Designing a minibinder against dTDP-4-dehydrorhamnose 3,5-epimerase

This site on dTDP-4-dehydrorhamnose 3,5-epimerase posed a problem of mixed chemistry. A binder had to cover a largely nonpolar, proline-rich loop and also meet neighbouring strands that presented aromatic rings, basic side chains and exposed backbone. All structures and effects on binding described here came from predicted complexes and their computed evaluation, not from measurement.

Target sequence: MAIGTQATIFADARIFMPDVYEDDRGFFKETYSTRKYRELGLADEFVQDSVSFSIRNVIRGLHYDRAMSKFVQVLRGKIWDVIVDVRPPSATYLRWQGFYLSEHDHKQLYIPPGFAHGFIALADDVIFSYKHGALYDPATEGAIRWNDPRLGIAWPLVGEPRLSAKDSAAPLFADTGLPPSPH

Starting binder sequence: MKLTREEFGKKFMKAAQKVFKKVLKKHDDEGSDEAFKEFDKAQLKVFDKLGKYLDPEEAKIYAFNLETNNK

This is the structural model for those sequences.
């Protein structure tokens, strides 16, 4: 068995490290295997795969969905990925953790439902892969402004990031309808 | 004088951007693990200077997030 795991500060979010077969031509890896990952506790049924391409300094997020898990990895380049627990009954509500993910470390991140997710592209021509545990549903999804000062996410920024109009217009946390932190 | 979490967030982000620019100038490879490790250490020093202006409970939460970041 060669798939590694690494804990996060959240009980149900986890890093996976696939088995990578390298030689002087490059590498081969299985980016996902239902049986192998289920044996490590990843039992989600992923129903949609997506890819994004981002130039350096693009930020995508923060997006959350109460019903959708995600399993993500970088196929080319490097990002800083951040997840925020936005499940109000959770002991870790509104805490966040960031992760450097790259084509070279091959790290994969499992993101449970109810987490806000975003990333910044730290290299040119980033190719980022997603597996989704549910289809998009406007009744369960939401967004939070990437630079919301109440969340206090410590983005590794150089200058002004580039975002879509939709992500730039995302509500501040106070305007989301989510309850304030009890802590 | 105390800062609200919103005021702190703006100040911290601005200070951290300046530190990141300095770290990147020292490293020819902006994507290197060494550059990002140096940036992570320098971010904690920025927090050491500014975190004293937060409410103590807010400062604990922010420090926790920074200390667990990238682990």
């Amino acid at each position: 068995m060669a798939i590694g795991t690494q804990a996060t500060i959240f009980a149900d979010a986890r890093i996976f490290m696939p088995d990578v077969y390298e030689d002087d031509r490059g590498f081969f890896k299985e980016t996902y295997s239902t049986r192998k990952y289920r044996e490590l506790g990843l039992a989600d049924e992923f129903v949609q795969d997506s890819v994004s391409f981002s130039i350096r300094n693009v930020i995508r997020g923060l997006h959350y969905d109460r019903a959708m898990s995600k399993f993500v990895q970088v196929l080319r380049g490097k990002i800083w990925d951040v997840i925020v627990d936005v499940r109000p009954p959770s002991a870790t509500y509104l805490r966040w953790q960031g992760f450097y993910l790259s084509e070279h470390d091959h790290k994969q991140l499992y993101i449970p439902p109810g987490f806000a997710h975003g990333f910044i592209a730290l290299a040119d021509d980033v190719i980022f892969s997603y597996k989704h545990g549910a289809l998009y549903d406007p009744a369960t999804e939401g967004a939070i402004r990437w630079n919301d000062p109440r969340l206090g996410i410590a983005w590794p920024l150089v200058g002004e990031p580039r975002l879509s109009a939709k992500d730039s217009a995302a509500p501040l946390f106070a305007d989301t309808g989510l309850p304030p932190s009890p802590h | 004088m105390k800062l609200t979490r919103e005021e702190f967030g703006k100040k911290f982000m601005k200070a951290a951007q300046k530190v990141f620019k300095k770290v990147l100038k020292k490293h020819d490879d902006e994507g290197s693990d060494e550059a990002f490790k140096e940036f992570d250490k320098a971010q904690l020093k920025v927090f050491d200077k500014l975190g004293k202006y937060l409410d103590p409970e807010e400062a604990k939460i922010y420090a926790f997030n920074l200390e667990t970041n990238n682990k």

The binder had 71 residues in three helices. Helix 1 lay along the target loop from Pro149 to Gly159, helix 2 reached target Lys78 and Tyr100, and helix 3 and the tail followed the target strand from Arg95 to Gly98. Each step mutated the working design, meaning the best binder so far.

The first step, R5E, reversed a charge in helix 1, where the arginine had rested against target Arg150 and hydrogen-bonded to its backbone. Predicted affinity decreased. The variant could not be placed reliably on the target, so the cause remained uncertain, although glutamate cannot donate a hydrogen bond as arginine does.

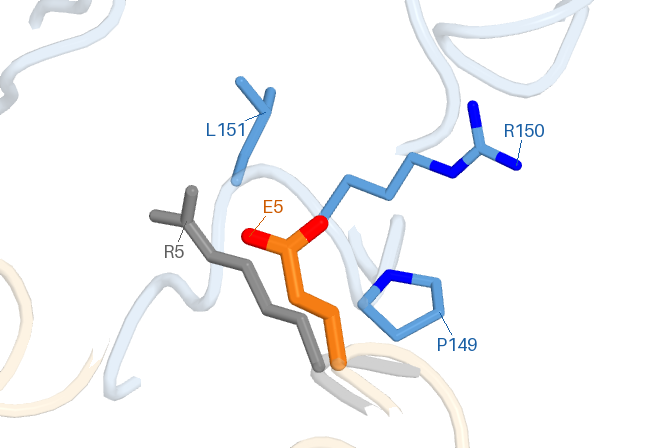
R5E is overlaid on the earlier pose, with the old side chain in gray, the new one in orange, and target Pro149, Arg150 and Leu151 in blue. Here and below, any dashes link polar atoms that lie close in one sampled model; the text follows the consensus of the predictions, so the two can differ.

L24P replaced a helix 1 leucine that only grazed target Val158. The mutation was predicted to be damaging, and no dependable binding mode emerged. Proline lacks the amide hydrogen needed within a helix, so a distorted helix seemed a likelier cause than the loss of so slight a contact.

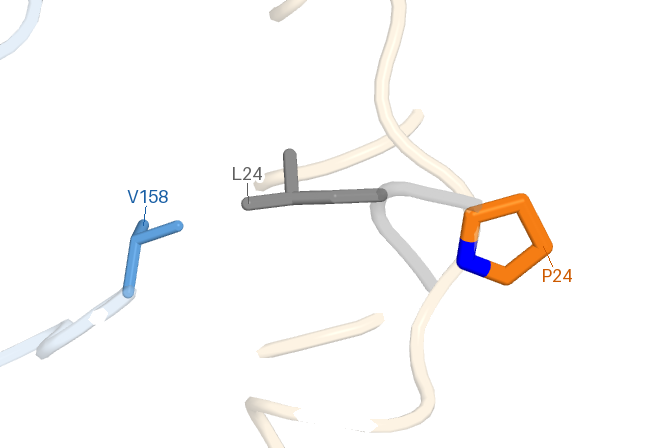
L24P is shown beside target Val158.

In helix 2, F36I exchanged a ring lying against target Lys78, Tyr100 and Leu122 for a branched aliphatic group. It was predicted to be tolerated, with about the same result, and was not retained. Isoleucine kept only the Tyr100 contact, and binder Phe39 and Asp40 lost their interactions, while the salt bridge to target Lys78 passed from binder Asp33 to Asp29. Nonpolar contact with Tyr100 may have been enough at this position.

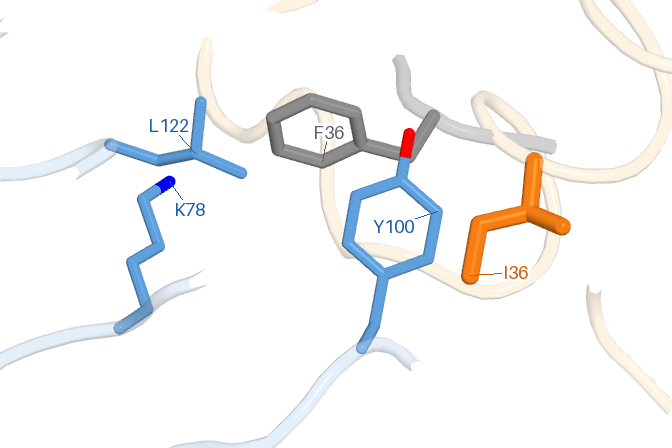
F36I is shown with target Lys78, Tyr100 and Leu122.

F12L shrank a helix 1 residue in marginal contact with target Ala154. Predicted affinity fell. Leucine remained just as marginal, but binder Tyr62 and Thr68 lost hydrogen bonds and Asn69 left target Trp80, even as binder Met13 and Phe39 reached target Trp155. These scattered shifts suggested that the phenylalanine helped position the helices.

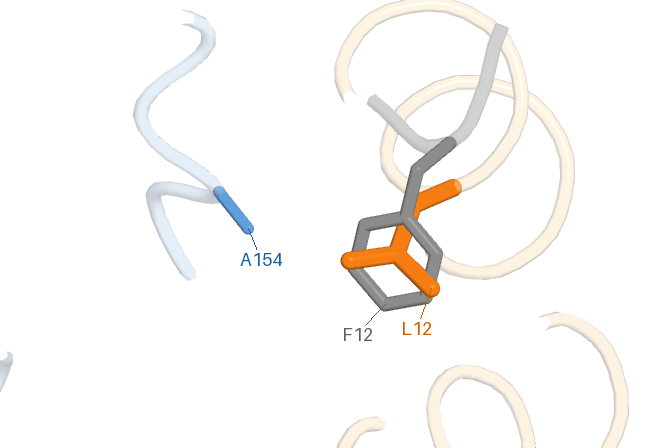
F12L is shown near target Ala154, with the old binder overlaid on the new pose.

E30I altered the loop between helices 1 and 2, at a glutamate with no persistent target contact. The computed effect was damaging, and the complex had no well-defined arrangement. No lost contact explained this, though a nonpolar side chain may have suited the loop less well than a charged one.

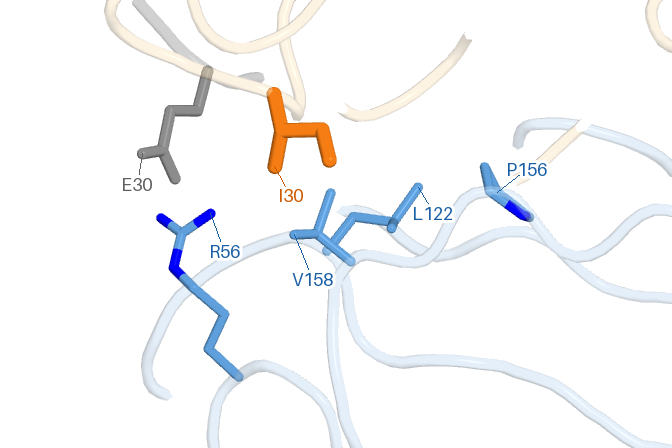
E30I is shown with target Arg56, Leu122, Pro156 and Val158.

E30F put an aromatic ring in place of the same unengaged glutamate. Modelled affinity decreased. The new residue lay against target Leu122 and its backbone hydrogen-bonded to target Lys78, but binder Asp33, Asp40 and Tyr62 lost polar interactions. Both substitutions were consistent with a hydrophobic residue here disturbing how the binder sat.

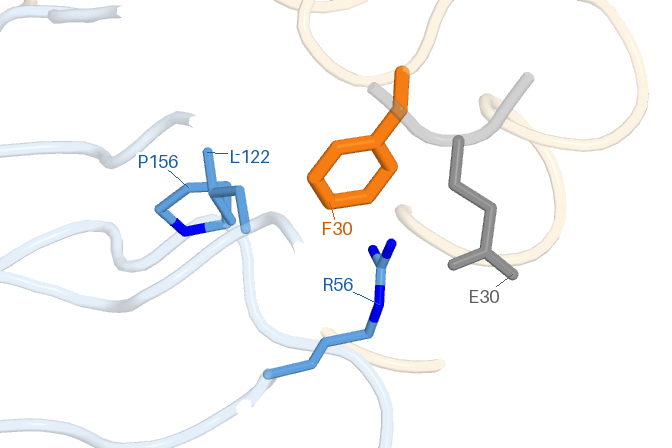
E30F is shown with target Arg56, Leu122 and Pro156.

Q43H changed a helix 2 glutamine that lightly brushed target Ala154. This was predicted to be damaging and left the binder's placement uncertain. A rigid ring may have fitted less easily than a flexible amide, but the contacts offered no clear explanation.

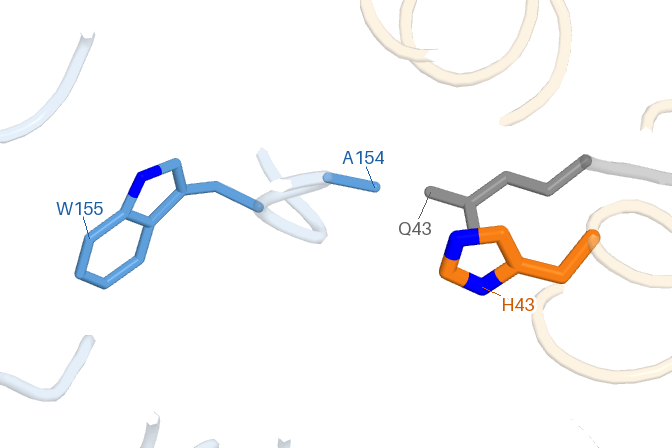
Q43H is shown beside target Ala154 and Trp155.

D40Y, also in helix 2, replaced an aspartate that hydrogen-bonded to target Tyr100. Predicted affinity dropped, and no convincing complex formed in the model. Losing the carboxylate, adding bulk, or both could have been responsible.

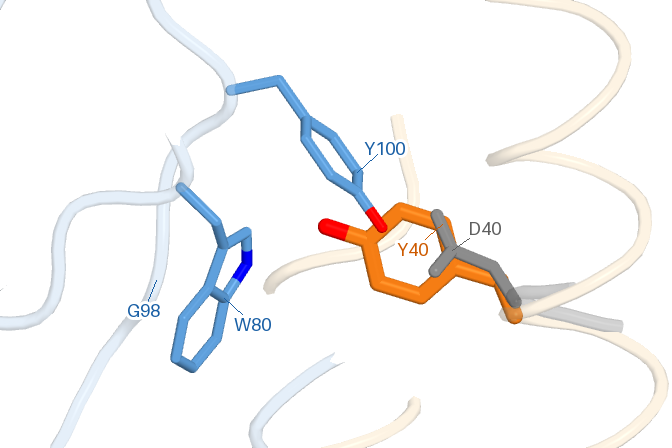
D40Y is overlaid on the earlier pose near target Trp80, Gly98 and Tyr100.

R5P returned to the arginine that contacted target Arg150. The prediction was that it would be tolerated, with little change, and the starting sequence remained the working design. Proline merely skimmed target Pro149, while binder Phe36 gained contact with target Pro156. Proline is often accommodated at the start of a helix. Since the arginine's contacts appeared dispensable, the earlier glutamate penalty probably came from introducing negative charge.

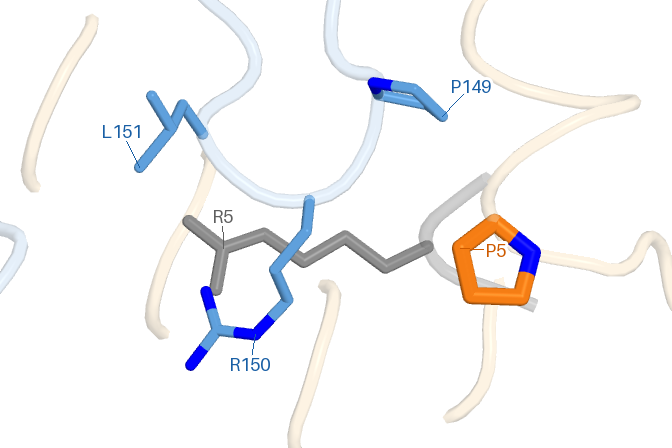
R5P is shown with target Pro149, Arg150 and Leu151.

G31Y added a large side chain to the loop after helix 1, where glycine had scarcely reached target Lys78. Predicted affinity increased, and the mutation entered the working design. The tyrosine settled against target Arg56 and Leu122. An aromatic face suits both arginine and leucine, so it plausibly covered surface that glycine had left open.

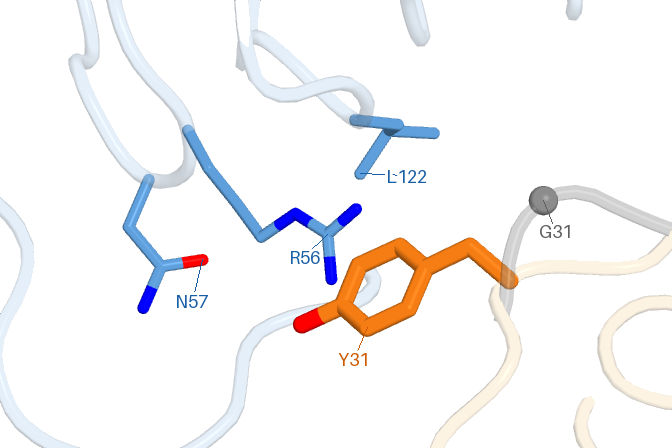
G31Y is shown with target Arg56, Asn57 and Leu122.

I61D introduced a charge in helix 3, at an isoleucine that made no lasting contact with the target. It was predicted to be strongly advantageous and was carried forward. The aspartate formed a salt bridge with target Arg95, the most likely source of the gain. Elsewhere, binder Met13 gained contact with target Pro149 and Gly152, and the backbone of binder Tyr31 bonded to target Lys78, while binder Asp33, Asp40 and Asn69 gave up polar interactions.

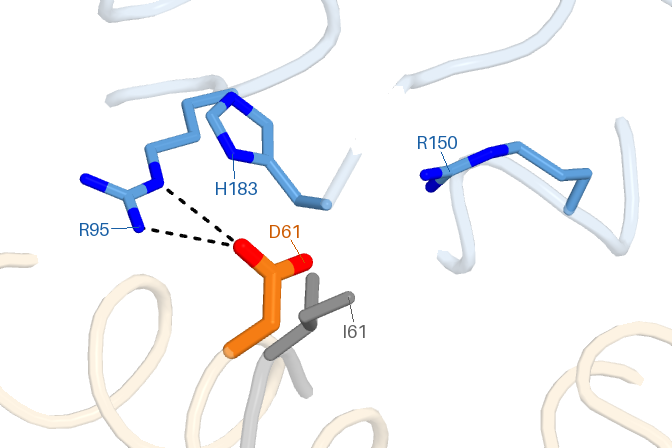
I61D is shown with target Arg95, Arg150 and His183.

One helical turn along, N65L replaced an asparagine that touched target Trp96 and hydrogen-bonded to its backbone. Computed affinity increased, so leucine joined the working design. It lay against target Arg95 and Trp96, and binder Tyr62 also reached Trp96. The salt bridge from binder Asp33 returned, while binder Arg5 lost its hydrogen bond. Nonpolar contact with the tryptophan and the arginine's aliphatic stem apparently outweighed the bonds surrendered.

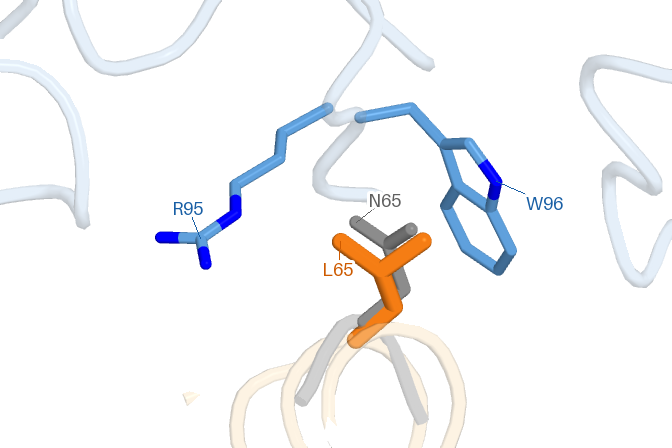
N65L is shown beside target Arg95 and Trp96.

In the tail, N69I changed an asparagine that rested on target Trp96 and hydrogen-bonded to the backbone of target Gly98. The exchange was predicted to be damaging. Isoleucine contacted target Trp80 and Trp96 but could not supply that bond. Here, unlike at position 65, satisfying the target backbone seemed to matter more than added nonpolar contact.

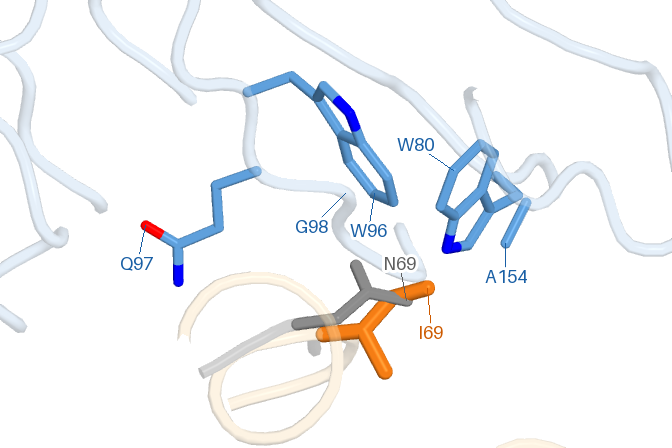
N69I is shown with target Trp80, Trp96, Gln97, Gly98 and Ala154.

L65D substituted an acid for the leucine lying against target Arg95 and Trp96. Predicted affinity decreased. The aspartate touched target Ile9 and paired with Arg95, but it left Trp96, and binder Asp61 lost its own salt bridge. Binder Tyr62 and Phe64 also lost some packing. The acids probably competed for the same arginine, so nonpolar contact was sacrificed for little return.

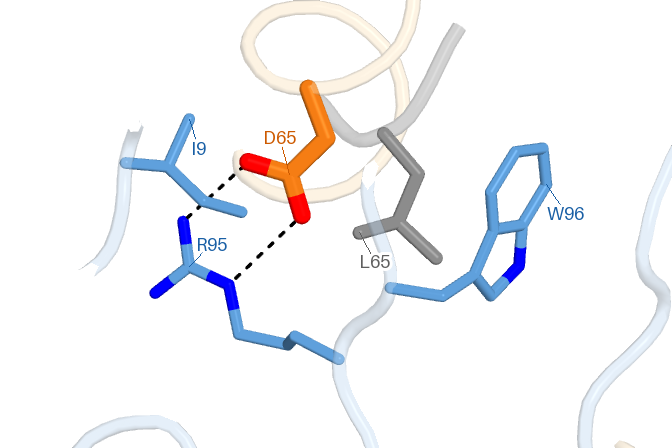
L65D is shown with target Ile9, Arg95 and Trp96.

D40M revisited the helix 2 aspartate, by now only in glancing contact with target Tyr100. The modelled effect was damaging. Methionine found no stable partner, binder Tyr62 lost contact with target Trp96, and binder Lys71 lost its backbone bond to target Gln6. Together with the tyrosine result, this suggested a preference for a small or acidic residue even without a direct hydrogen bond.

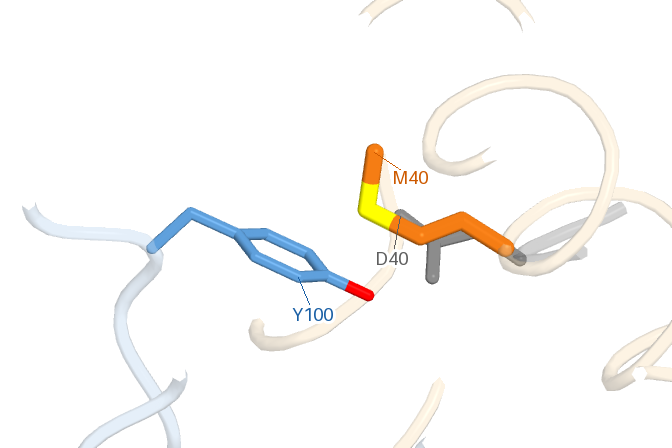
D40M is shown beside target Tyr100.

F36L replaced the ring that spanned target Lys78, Tyr100 and Leu122. Predicted affinity was about unchanged, and phenylalanine stayed. Like isoleucine, leucine held only Tyr100. New contacts from binder Leu24, Asp29 and Tyr31 may have compensated, although binder Met13 drew away from target Ile153.

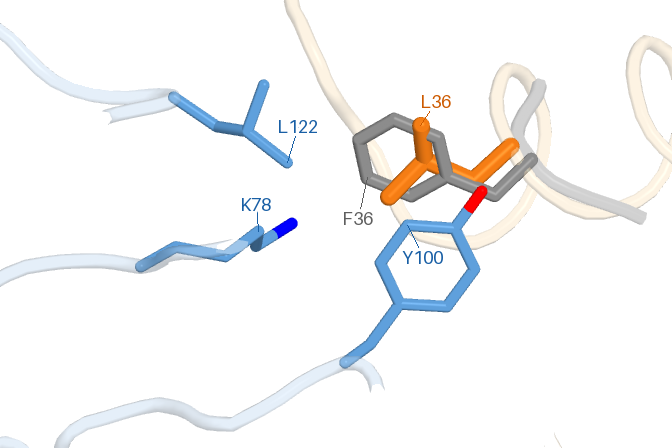
F36L is shown with target Lys78, Tyr100 and Leu122.

N70H altered a tail asparagine that hydrogen-bonded to target Trp80, lay against target Tyr100 and paired backbone to backbone with target Gly98. The mutation was predicted to be damaging. Histidine maintained none of these contacts, though binder Asp40 regained its bond to Tyr100. The loss of even the backbone pairing implied that the compact amide helped seat the tail along the strand.

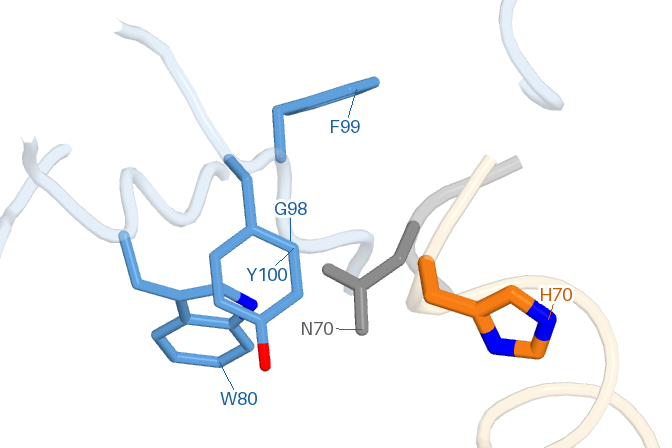
N70H is shown with target Trp80, Gly98, Phe99 and Tyr100.

F64E placed an acid in helix 3 where phenylalanine had covered target Ile9 and Arg95. Expected affinity decreased. Glutamate made a salt bridge with Arg95 but lost the Ile9 contact. With binder Asp61 already engaging that arginine, another charge was probably worth less than the ring's packing.

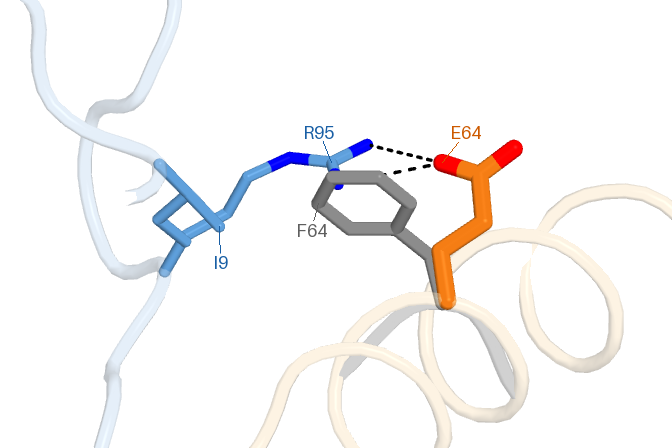
F64E is shown beside target Ile9 and Arg95.

The best design overall was G31Y+I61D+N65L. Its predicted affinity was far higher than that of the start, and its interface was modelled with confidence.

Final binder sequence: MKLTREEFGKKFMKAAQKVFKKVLKKHDDEYSDEAFKEFDKAQLKVFDKLGKYLDPEEAKDYAFLLETNNK

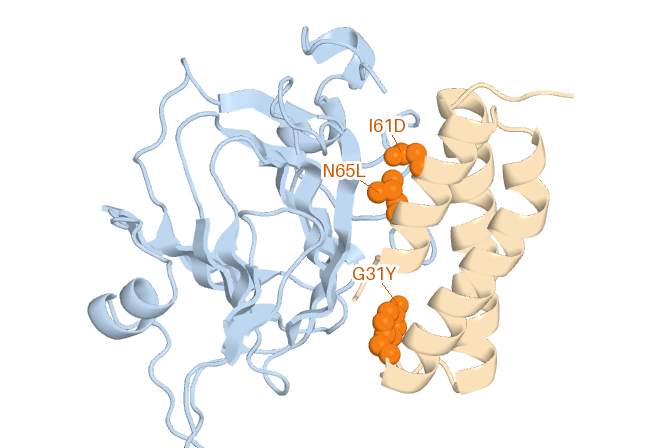
The whole final complex is shown with the target in pale blue, the binder in pale orange, and the side chains that differ from the start as orange spheres.

Taken together, the predictions favored a binder that met target Arg95 with an aspartate at position 61 and surrounded it with nonpolar side chains, binder Phe64 against target Ile9 and binder Leu65 against target Trp96. They favored tyrosine at binder position 31 to cover target Arg56 and Leu122, and asparagines at 69 and 70 to hydrogen-bond around target Gly98 and Trp80. Binder Met13, Phe20 and Phe39 covered the proline-rich loop, although they were never varied. Position 36 accepted aromatic or aliphatic contact with target Tyr100, and position 5 accepted arginine or proline. The changes to avoid in the binder, according to the predictions, were acids at 5, 64 or 65, proline within helix 1 at 24, large hydrophobic residues at 30 or 40, leucine for the ring at 12, isoleucine at 69, and histidine for the amides at 43 or 70.